# Mutating a nanobody against 5-carboxymethyl-2-hydroxymuconate isomerase

Target, the isomerase from an Actinomycetes bacterium: MPHLTLEYTTNLVDFDVASALRRINQTVIDSGLFDEGDVKSRAVPLKEFLVGIKSEGRTFLHLTVAMSARGQGPESDMAKALGEVLVEALGSRRSYCTQACVEIVHVNTSTYVKRVLDRANV

Starting nanobody (VHH): EVQLVESGGGLVQAGGSLRLSCAASGSISRFFVMGWYRQAPGKQRVVVASIFSSGSINYSNSVKGRFTISRDNAKNTVYLQMNSLKPEDTAVYYCWLFRLFVGKYWGQGTQVTVSS

Computed backbone of the complex, before any changes:
Amino acid sequence: MPHLTLEYTTNLVDFDVASALRRINQTVIDSGLFDEGDVKSRAVPLKEFLVGIKSEGRTFLHLTVAMSARGQGPESDMAKALGEVLVEALGSRRSYCTQACVEIVHVNTSTYVKRVLDRANV
Amino acid sequence: EVQLVESGGGLVQAGGSLRLSCAASGSISRFFVMGWYRQAPGKQRVVVASIFSSGSINYSNSVKGRFTISRDNAKNTVYLQMNSLKPEDTAVYYCWLFRLFVGKYWGQGTQVTVSS
């Protein structure tokens, strides 16, 4: 771990998801809190979504970072930096009001398993 | 462009102390984190300690309570005070800095050798 999930509403125009994931991963790696190969991110497009009770003119992103605890200070600093990364990835050409949210959640390491398998000879 | 210059490495007996310094020259605008990695012979480079621009600090479990990272903002310098040194602390110690949206920088490394 860490595991990052970027949920985003599909009404985001010209949002380059692949570029956003690269920038997110680079920021997490360069924080020094994790090894490069352990940082795993994914994007989930949200076709069905609602912000409040109004169905038009609203968009959001939610980045969840599931990780082992590193202390509130470093975690807060990383969440703030990732918030800046989301804003930069959205650019200045937004059609709708956009909420960019970052949340850190802690993984219970006693119930987390990772196995690393090398490439098979083929 | 940023250059990192480490100093303070050397040979020390187990139980001894050393203080590493890393001075950053050039622009550190949008500085996010500075710190120390180490690489023991035959092993991967691993984090030792980090200090964020906010002043928040992270230590690896292997050095908690023995090492202290600090920063002199006026000199753009980060320090690593290493106390109660053990033979397993023997490694090349690398200073490192990350500037958000700009890039990551490494020092040349300084050798720390802890003898019994």
């Amino acid at each position: 771990m860490p595991h990052l999930t970027l949920e985003y509403t599909t009404n985001l125009v010209d949002f380059d998801v692949a570029s956003a994931l690269r920038r997110i991963n680079q920021t997490v790696i360069d924080s020094g809190l994790f090894d490069e190969g352990d940082v795993k991110s994914r994007a989930v497009p949200l076709k069905e979504f609602l912000v409040g009770i109004k169905s038009e003119g609203r968009t959001f992103l939610h980045l969840t970072v599931a990780m082992s605890a590193r202390g509130q200070g470093p975690e807060s600093d990383m969440a703030k930096a990732l918030g800046e990364v989301l804003v930069e990835a959205l650019g200045s050409r937004r059609s709708y009001c956009t909420q960019a949210c970052v949340e850190i959640v802690h993984v219970n390491t006693s119930t987390y398993v990772k196995r690393v398998l090398d490439r098979a000879n083929v | 462009e940023v250059q990192l210059v480490e100093s303070g490495g050397g040979l020390v007996q187990a139980g001894g102390s050393l203080r590493l310094s890393c001075a950053a020259s050039g622009s550190i605008s949008r500085f996010f984190v500075m710190g120390w990695y180490r690489q023991a012979p035959g092993k991967q480079r691993v984090v030792v300690a980090s200090i964020f621009s906010s002043g928040s600090i992270n230590y690896s479990n292997s050095v908690k309570g023995r090492f202290t990272i600090s920063r002199d903002n006026a000199k753009n310098t980060v320090y690593l005070q290493m106390n109660s040194l053990k033979p397993e602390d023997t490694a090349v110690y690398y200073c490192w800095l990350f500037r958000l949206f700009v890039g990551k920088y490494w020092g040349q490394g300084t050798q720390v050798t802890v003898s019994s």

The site spanned two helical stretches of the target and their neighbouring loops. One side carried Thr27, Asp30 and Ser31, followed by loop residues Gly32 and Leu33. The other ran from Gly73 to Glu88, mixing nonpolar Pro74, Met78, Ala81 and Val85 with acidic Asp77, Glu84 and Glu88.

Every structure and binding outcome here was computed, and none was measured. Residues are numbered sequentially along each chain, without an antibody numbering scheme. Each round mutated the reference, meaning the best design up to that point.

## Round 1: S54Y/W96Q

Binder Ser54 in CDR2 hydrogen-bonded to target Asp77, while Trp96 in CDR3 lay against target Asp30, Ser31 and Gly32. S54Y/W96Q was expected to weaken binding greatly and was dropped.

The variant had no reliable bound arrangement. Tyrosine may have been too long to replace serine's close hydrogen bond, though the two mutations were not separated.

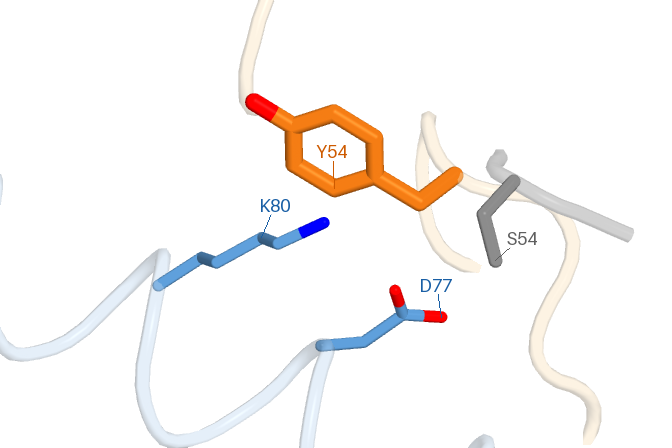
S54Y near target Asp77 and Lys80, with the old side chain in gray, the new one in orange and target residues in blue. The close-ups each come from a single predicted structure, whose polar contacts are dashed; a bond that most other predictions lack is treated as absent in the text.

## Round 2: F32W/S50D/F52Y

Binder Phe32 in CDR1 touched target Ser31, Asp77, Met78 and Ala81. In CDR2, Ser50 grazed target Ser31 and Gly32, and Phe52 met target Ser31, Leu33, Pro74 and Asp77. Introducing F32W/S50D/F52Y gave much looser predicted binding, so the reference stood.

The binder could not be placed with confidence. Larger rings may have crowded the centre of the site, or the new carboxylate may have suited the acidic surface poorly.

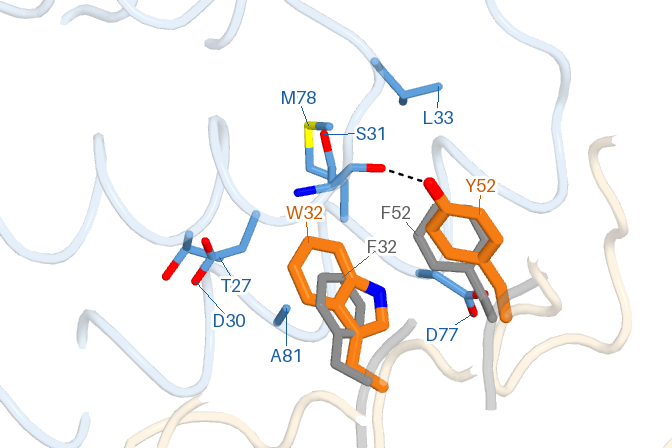
F32W and F52Y with target Ser31, Leu33, Asp77 and Met78.

## Round 3: L100F/F101V

In the binder's CDR3, Leu100 rested on target Ala81 and Glu84, and Phe101 on target Glu84, Val85 and Glu88. Against the reference, L100F/F101V was predicted to make a far poorer binder and was discarded.

No dependable complex emerged. Reversing the order of aliphatic and aromatic side chains plausibly spoiled the loop's fit along the helix.

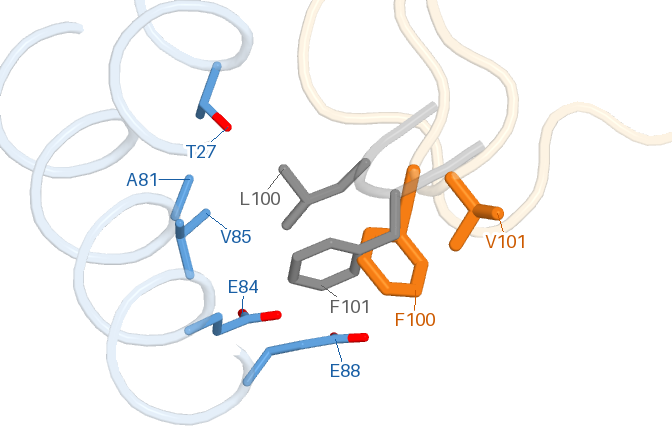
L100F/F101V laid onto the earlier design's pose, beside target Ala81, Glu84, Val85 and Glu88.

## Round 4: R30Y/L100I

Binder Arg30 in CDR1 had no steady partner, whereas Leu100 touched target Ala81 and Glu84. Following R30Y/L100I, the nanobody was predicted to bind less tightly, and neither mutation was kept.

Binder Tyr30 found no partner either. Ile100 retained only target Ala81, and binder Phe101 also lost its contact with target Glu84. Thinner packing on that helix may have contributed.

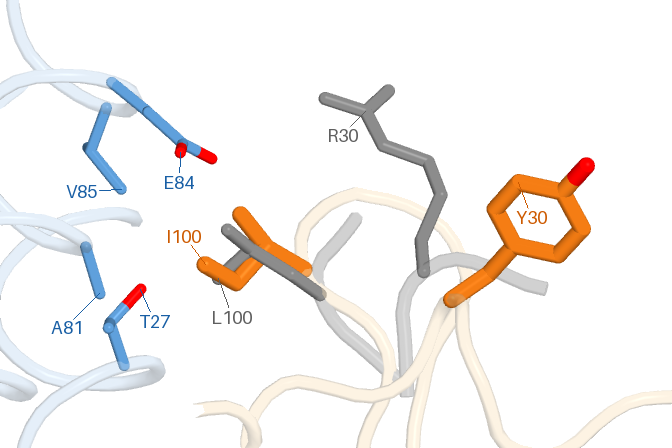
L100I and R30Y, with target Thr27, Ala81, Glu84 and Val85.

## Round 5: V33I/N58W/K104E

Binder Val33 in CDR1 touched target Ser31, Asn58 in CDR2 touched target Leu33, and Lys104 in CDR3 formed a salt bridge with target Asp30. The short version for V33I/N58W/K104E: much worse predicted binding. The starting design remained the reference.

The model gave no trustworthy placement. Swapping lysine for glutamate would set like charges face to face, a plausible cause, although either bulkier substitution could also have mattered.

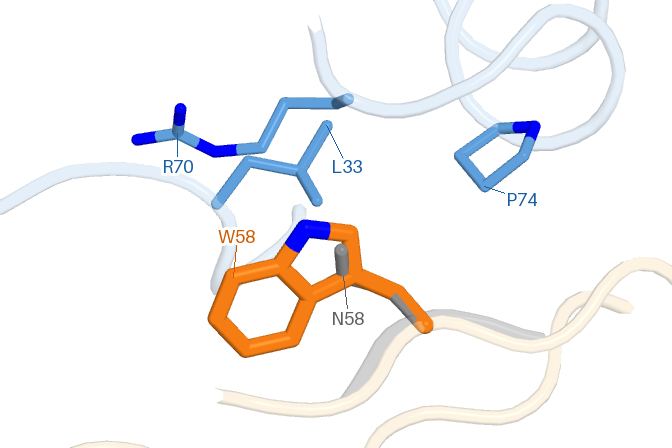
N58W superimposed on the earlier design's pose, near target Leu33, Arg70 and Pro74.

## Round 6: S53R

Binder Ser53 sat in CDR2 without a lasting target contact. As for S53R, predicted binding improved, and the variant became the reference.

Arg53 formed a salt bridge with target Glu84. The long, positive side chain apparently reached a carboxylate that serine could not, adding an interaction at a position with none to give up.

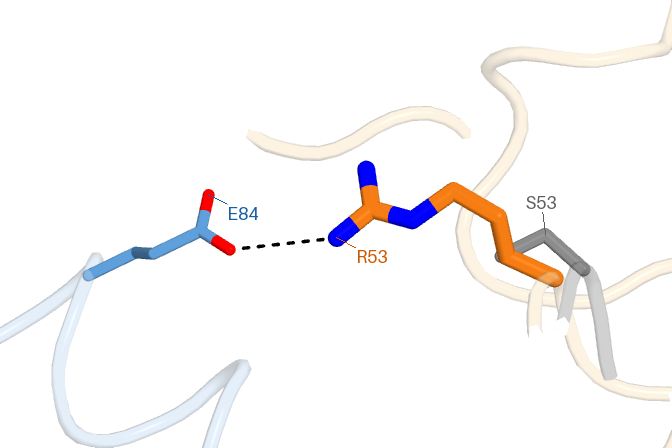
S53R and target Glu84.

## Round 7: S50W/K104N

Binder Ser50 only brushed target Ser31, while Lys104 lay against target Asp30 and paired with its charge. S50W/K104N was expected to weaken binding sharply and was set aside.

The bound position became uncertain. Tryptophan may have lacked room, and short, neutral asparagine could not preserve a salt bridge. Either might account for the result.

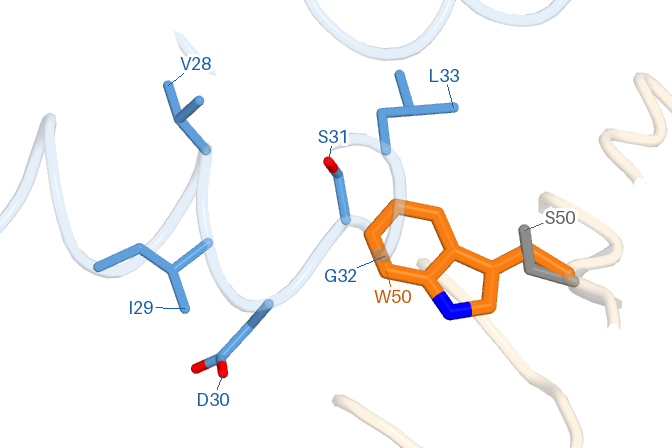
S50W laid onto the earlier design's pose, beside target Asp30, Ser31, Gly32 and Leu33.

## Round 8: L100I

Binder Leu100, in contact with target Ala81 and Glu84, was now changed alone. Introducing L100I gave looser predicted binding, so the reference kept its leucine.

Ile100 touched target Ala81 but no longer Glu84. Isoleucine has the same volume as leucine but branches closer to the backbone, which probably cost some reach in this background.

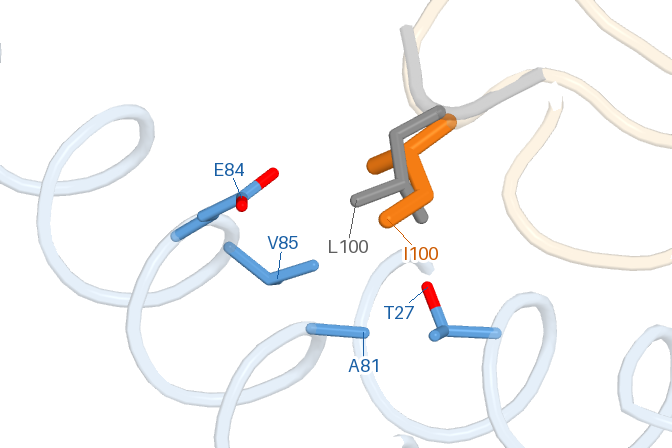
L100I among target Thr27, Ala81, Glu84 and Val85.

## Round 9: F32M/W96L

Binder Phe32 nestled against target Ser31, Asp77, Met78 and Ala81, and Trp96 now touched only target Asp30. Against the reference, F32M/W96L was predicted to make a poorer binder and was not retained.

Met32 contacted target Thr27, Ser31 and Ala81 but lost Asp77 and Met78. Binder Leu96 made no steady contact. A flexible methionine may have bridged the helices less well than a flat ring, though its effect was not isolated.

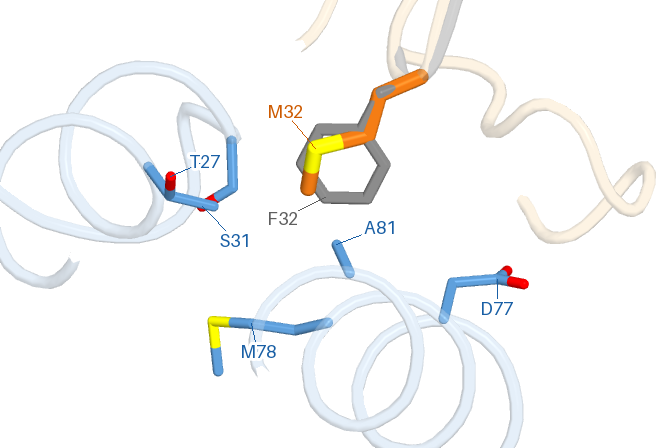
F32M with target Thr27, Ser31, Asp77, Met78 and Ala81.

## Round 10: F32Y/S54N/W96Y

Binder Phe32 spanned target Ser31, Asp77, Met78 and Ala81. Binder Ser54 hydrogen-bonded to that same aspartate, and Trp96 touched target Asp30. Following F32Y/S54N/W96Y, the nanobody was predicted to bind far less tightly, leaving the reference unchanged.

There was no convincing complex to inspect. Two mutations altered the surroundings of target Asp77 and may have disturbed its packing and hydrogen bonds.

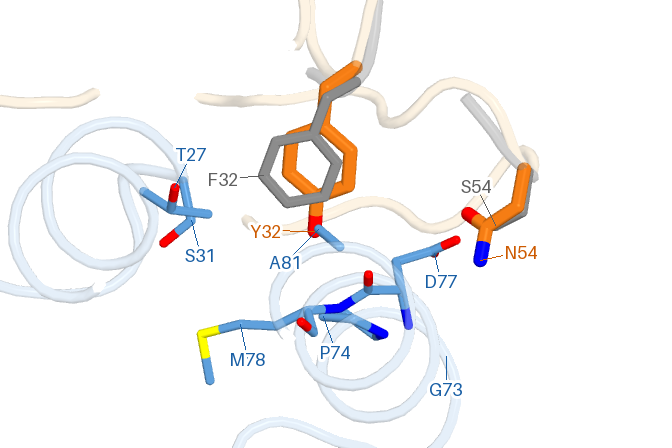
F32Y and S54N overlaid on the earlier design's pose, near target Ser31, Pro74, Asp77 and Met78.

## Round 11: L100M

Binder Leu100 still lay on target Ala81 and Glu84. The short version for L100M: worse predicted binding, and it was dropped.

Met100 touched target Thr27 and Ala81 but left Glu84. Elsewhere, binder Phe32 lost target Met78, and binder Arg53 lost its salt bridge to target Glu84. The unbranched chain seemed to settle differently, at a cost to other binder loops.

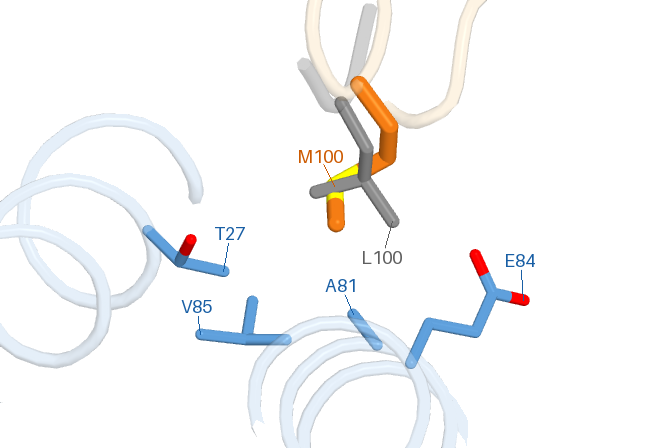
L100M beside target Thr27, Ala81, Glu84 and Val85.

## Round 12: R30N/N58Y

Binder Arg30 had no persistent contact, and Asn58 touched target Leu33. In the case of R30N/N58Y, modelled binding improved, and both mutations joined S53R in the reference.

Asn30 remained without a partner, while Tyr58 kept target Leu33 and added target Arg70. An aromatic ring offers a broad face to both leucine and the long arginine side chain. That was the likelier source of the gain, but neither mutation was tried alone.

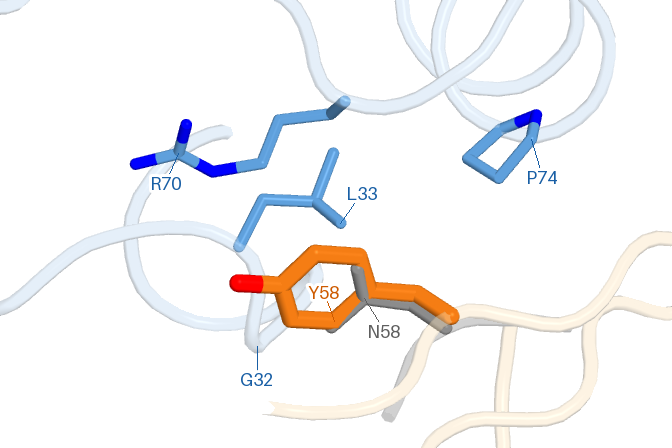
N58Y with target Gly32, Leu33, Arg70 and Pro74.

## Round 13: F101G

Binder Phe101 covered target Glu84, Val85 and Glu88. F101G was expected to weaken binding and was not carried forward.

Gly101 had no stable contact. The ring had probably buried valine and the nonpolar stems of the glutamates, a reminder that acidic residues offer packing surface as well as charge. Glycine may also have loosened CDR3.

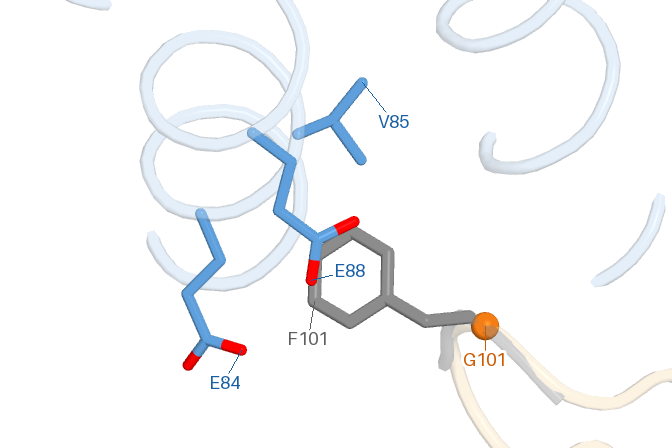
F101G facing target Glu84, Val85 and Glu88.

## Round 14: W96Q/L100I/F101G

In this reference, binder Trp96 touched target Asp30, Ser31 and Gly32. Binder Leu100 met target Ala81 and Glu84, and binder Phe101 met target Glu84, Val85 and Glu88. Introducing W96Q/L100I/F101G gave looser predicted binding, so the reference stayed.

Gln96 only skimmed target Asp30, Ile100 held only target Ala81, and Gly101 scarcely reached target Glu88. Binder Phe52 gained contact with target Ser31, apparently too little to offset the CDR3 losses.

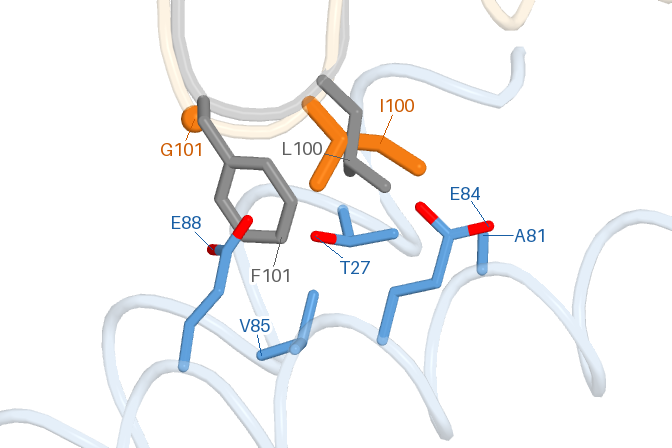
L100I and F101G with target Ala81, Glu84, Val85 and Glu88.

## Round 15: F31V/W96Q/L100I

Binder Phe31 in CDR1 had no steady target contact. Trp96 again lay on target Asp30, Ser31 and Gly32, and Leu100 on target Ala81 and Glu84. Against the reference, F31V/W96Q/L100I was predicted to make a better binder, and all three mutations were adopted.

Val31 had no partner, Gln96 grazed target Asp30, and Ile100 touched only target Ala81. The gains lay elsewhere: binder Phe32 reached target Thr27, binder Phe52 met target Ser31, and binder Ser50 hydrogen-bonded to that serine's backbone. Binder Val33 lost its contact with the same serine.

The nanobody may have reseated slightly. Round 14 shared W96Q/L100I, so keeping binder Phe101, adding F31V, or both made the difference. Contacts at the mutated positions did not themselves explain the gain.

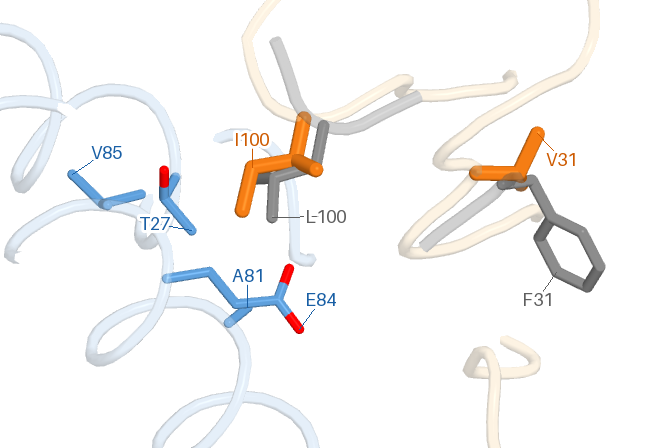
L100I and F31V, with target Thr27, Ala81, Glu84 and Val85.

## Round 16: Y58L/K104Y

Binder Tyr58 leaned on target Leu33 and Arg70, and Lys104 held its salt bridge to target Asp30. Following Y58L/K104Y, the nanobody was predicted to bind much less tightly, and the pair was rejected.

No reliable docking remained. Giving up both the ring packing and the charge pair may have removed two anchors, though their shares were unknown.

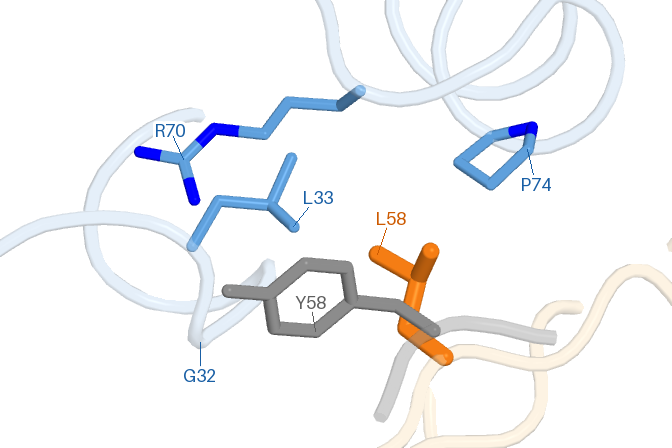
Y58L near target Gly32, Leu33, Arg70 and Pro74.

## Round 17: F32Y/F52Y/Y58L

Binder Phe32 touched target Thr27, Ser31, Asp77, Met78 and Ala81. Binder Phe52 touched target Ser31, Leu33, Pro74 and Asp77, and binder Tyr58 met target Leu33 and Arg70. The short version for F32Y/F52Y/Y58L: far worse predicted binding. The reference stood.

Tyr32 lost target Thr27, and Leu58 lost target Arg70. Tyr52 hydrogen-bonded to the backbone of target Ser31 but left Leu33, while binder Ser50 lost its own bond to that backbone. Binder framework residue Val47 also parted from target Gly32, and Phe98 in CDR3 from target Thr27. The added hydroxyls may have displaced a snug interface, although Y58L could have shared the blame.

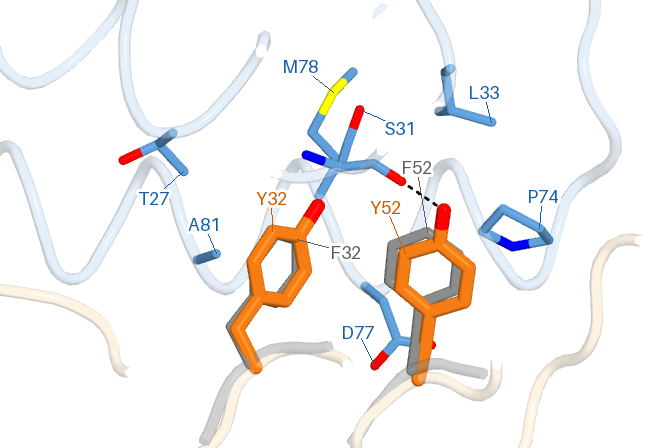
F32Y and F52Y with target Thr27, Ser31, Leu33, Pro74 and Asp77.

## The final design

The best design came from round 15 and carried R30N/F31V/S53R/N58Y/W96Q/L100I. It was predicted to bind far better than the start, with a confidently modelled interface.

Final nanobody: EVQLVESGGGLVQAGGSLRLSCAASGSISNVFVMGWYRQAPGKQRVVVASIFRSGSIYYSNSVKGRFTISRDNAKNTVYLQMNSLKPEDTAVYYCQLFRIFVGKYWGQGTQVTVSS

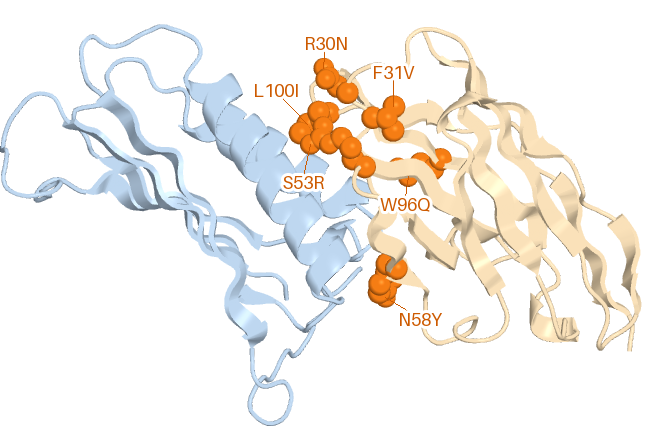
The whole final complex, with the target in pale blue, the binder in pale orange and side chains that differ from the start as orange spheres.

## What this target wants from a binder

The predictions favored phenylalanine at binder positions 32 and 52, bridging the two sides of the site. Small hydroxyl side chains surrounded these rings: binder Ser50 bonded to the backbone of target Ser31, and binder Ser54 and Ser56 to target Asp77.

They also favored positive charges opposite the acids, with binder Arg53 at target Glu84 and binder Lys104 at target Asp30. Further aromatic rings extended the interface: binder Tyr58 on target Leu33 and Arg70, binder Phe98 on target Thr27 and Asp30, and binder Phe101 on target Glu84, Val85 and Glu88.

Binder position 100 suited a branched aliphatic residue, with the choice depending on context. Leucine beat isoleucine and methionine in single mutations, and isoleucine advanced only alongside F31V/W96Q. Binder Trp96 was dispensable in that combination.

The predictions argued against stripping the ring from binder position 101. On the less direct evidence of combined mutations, they also disfavored replacing the central phenylalanines, enlarging binder Ser50 or Ser54, swapping Tyr58 for leucine, and giving up the positive charge of Lys104.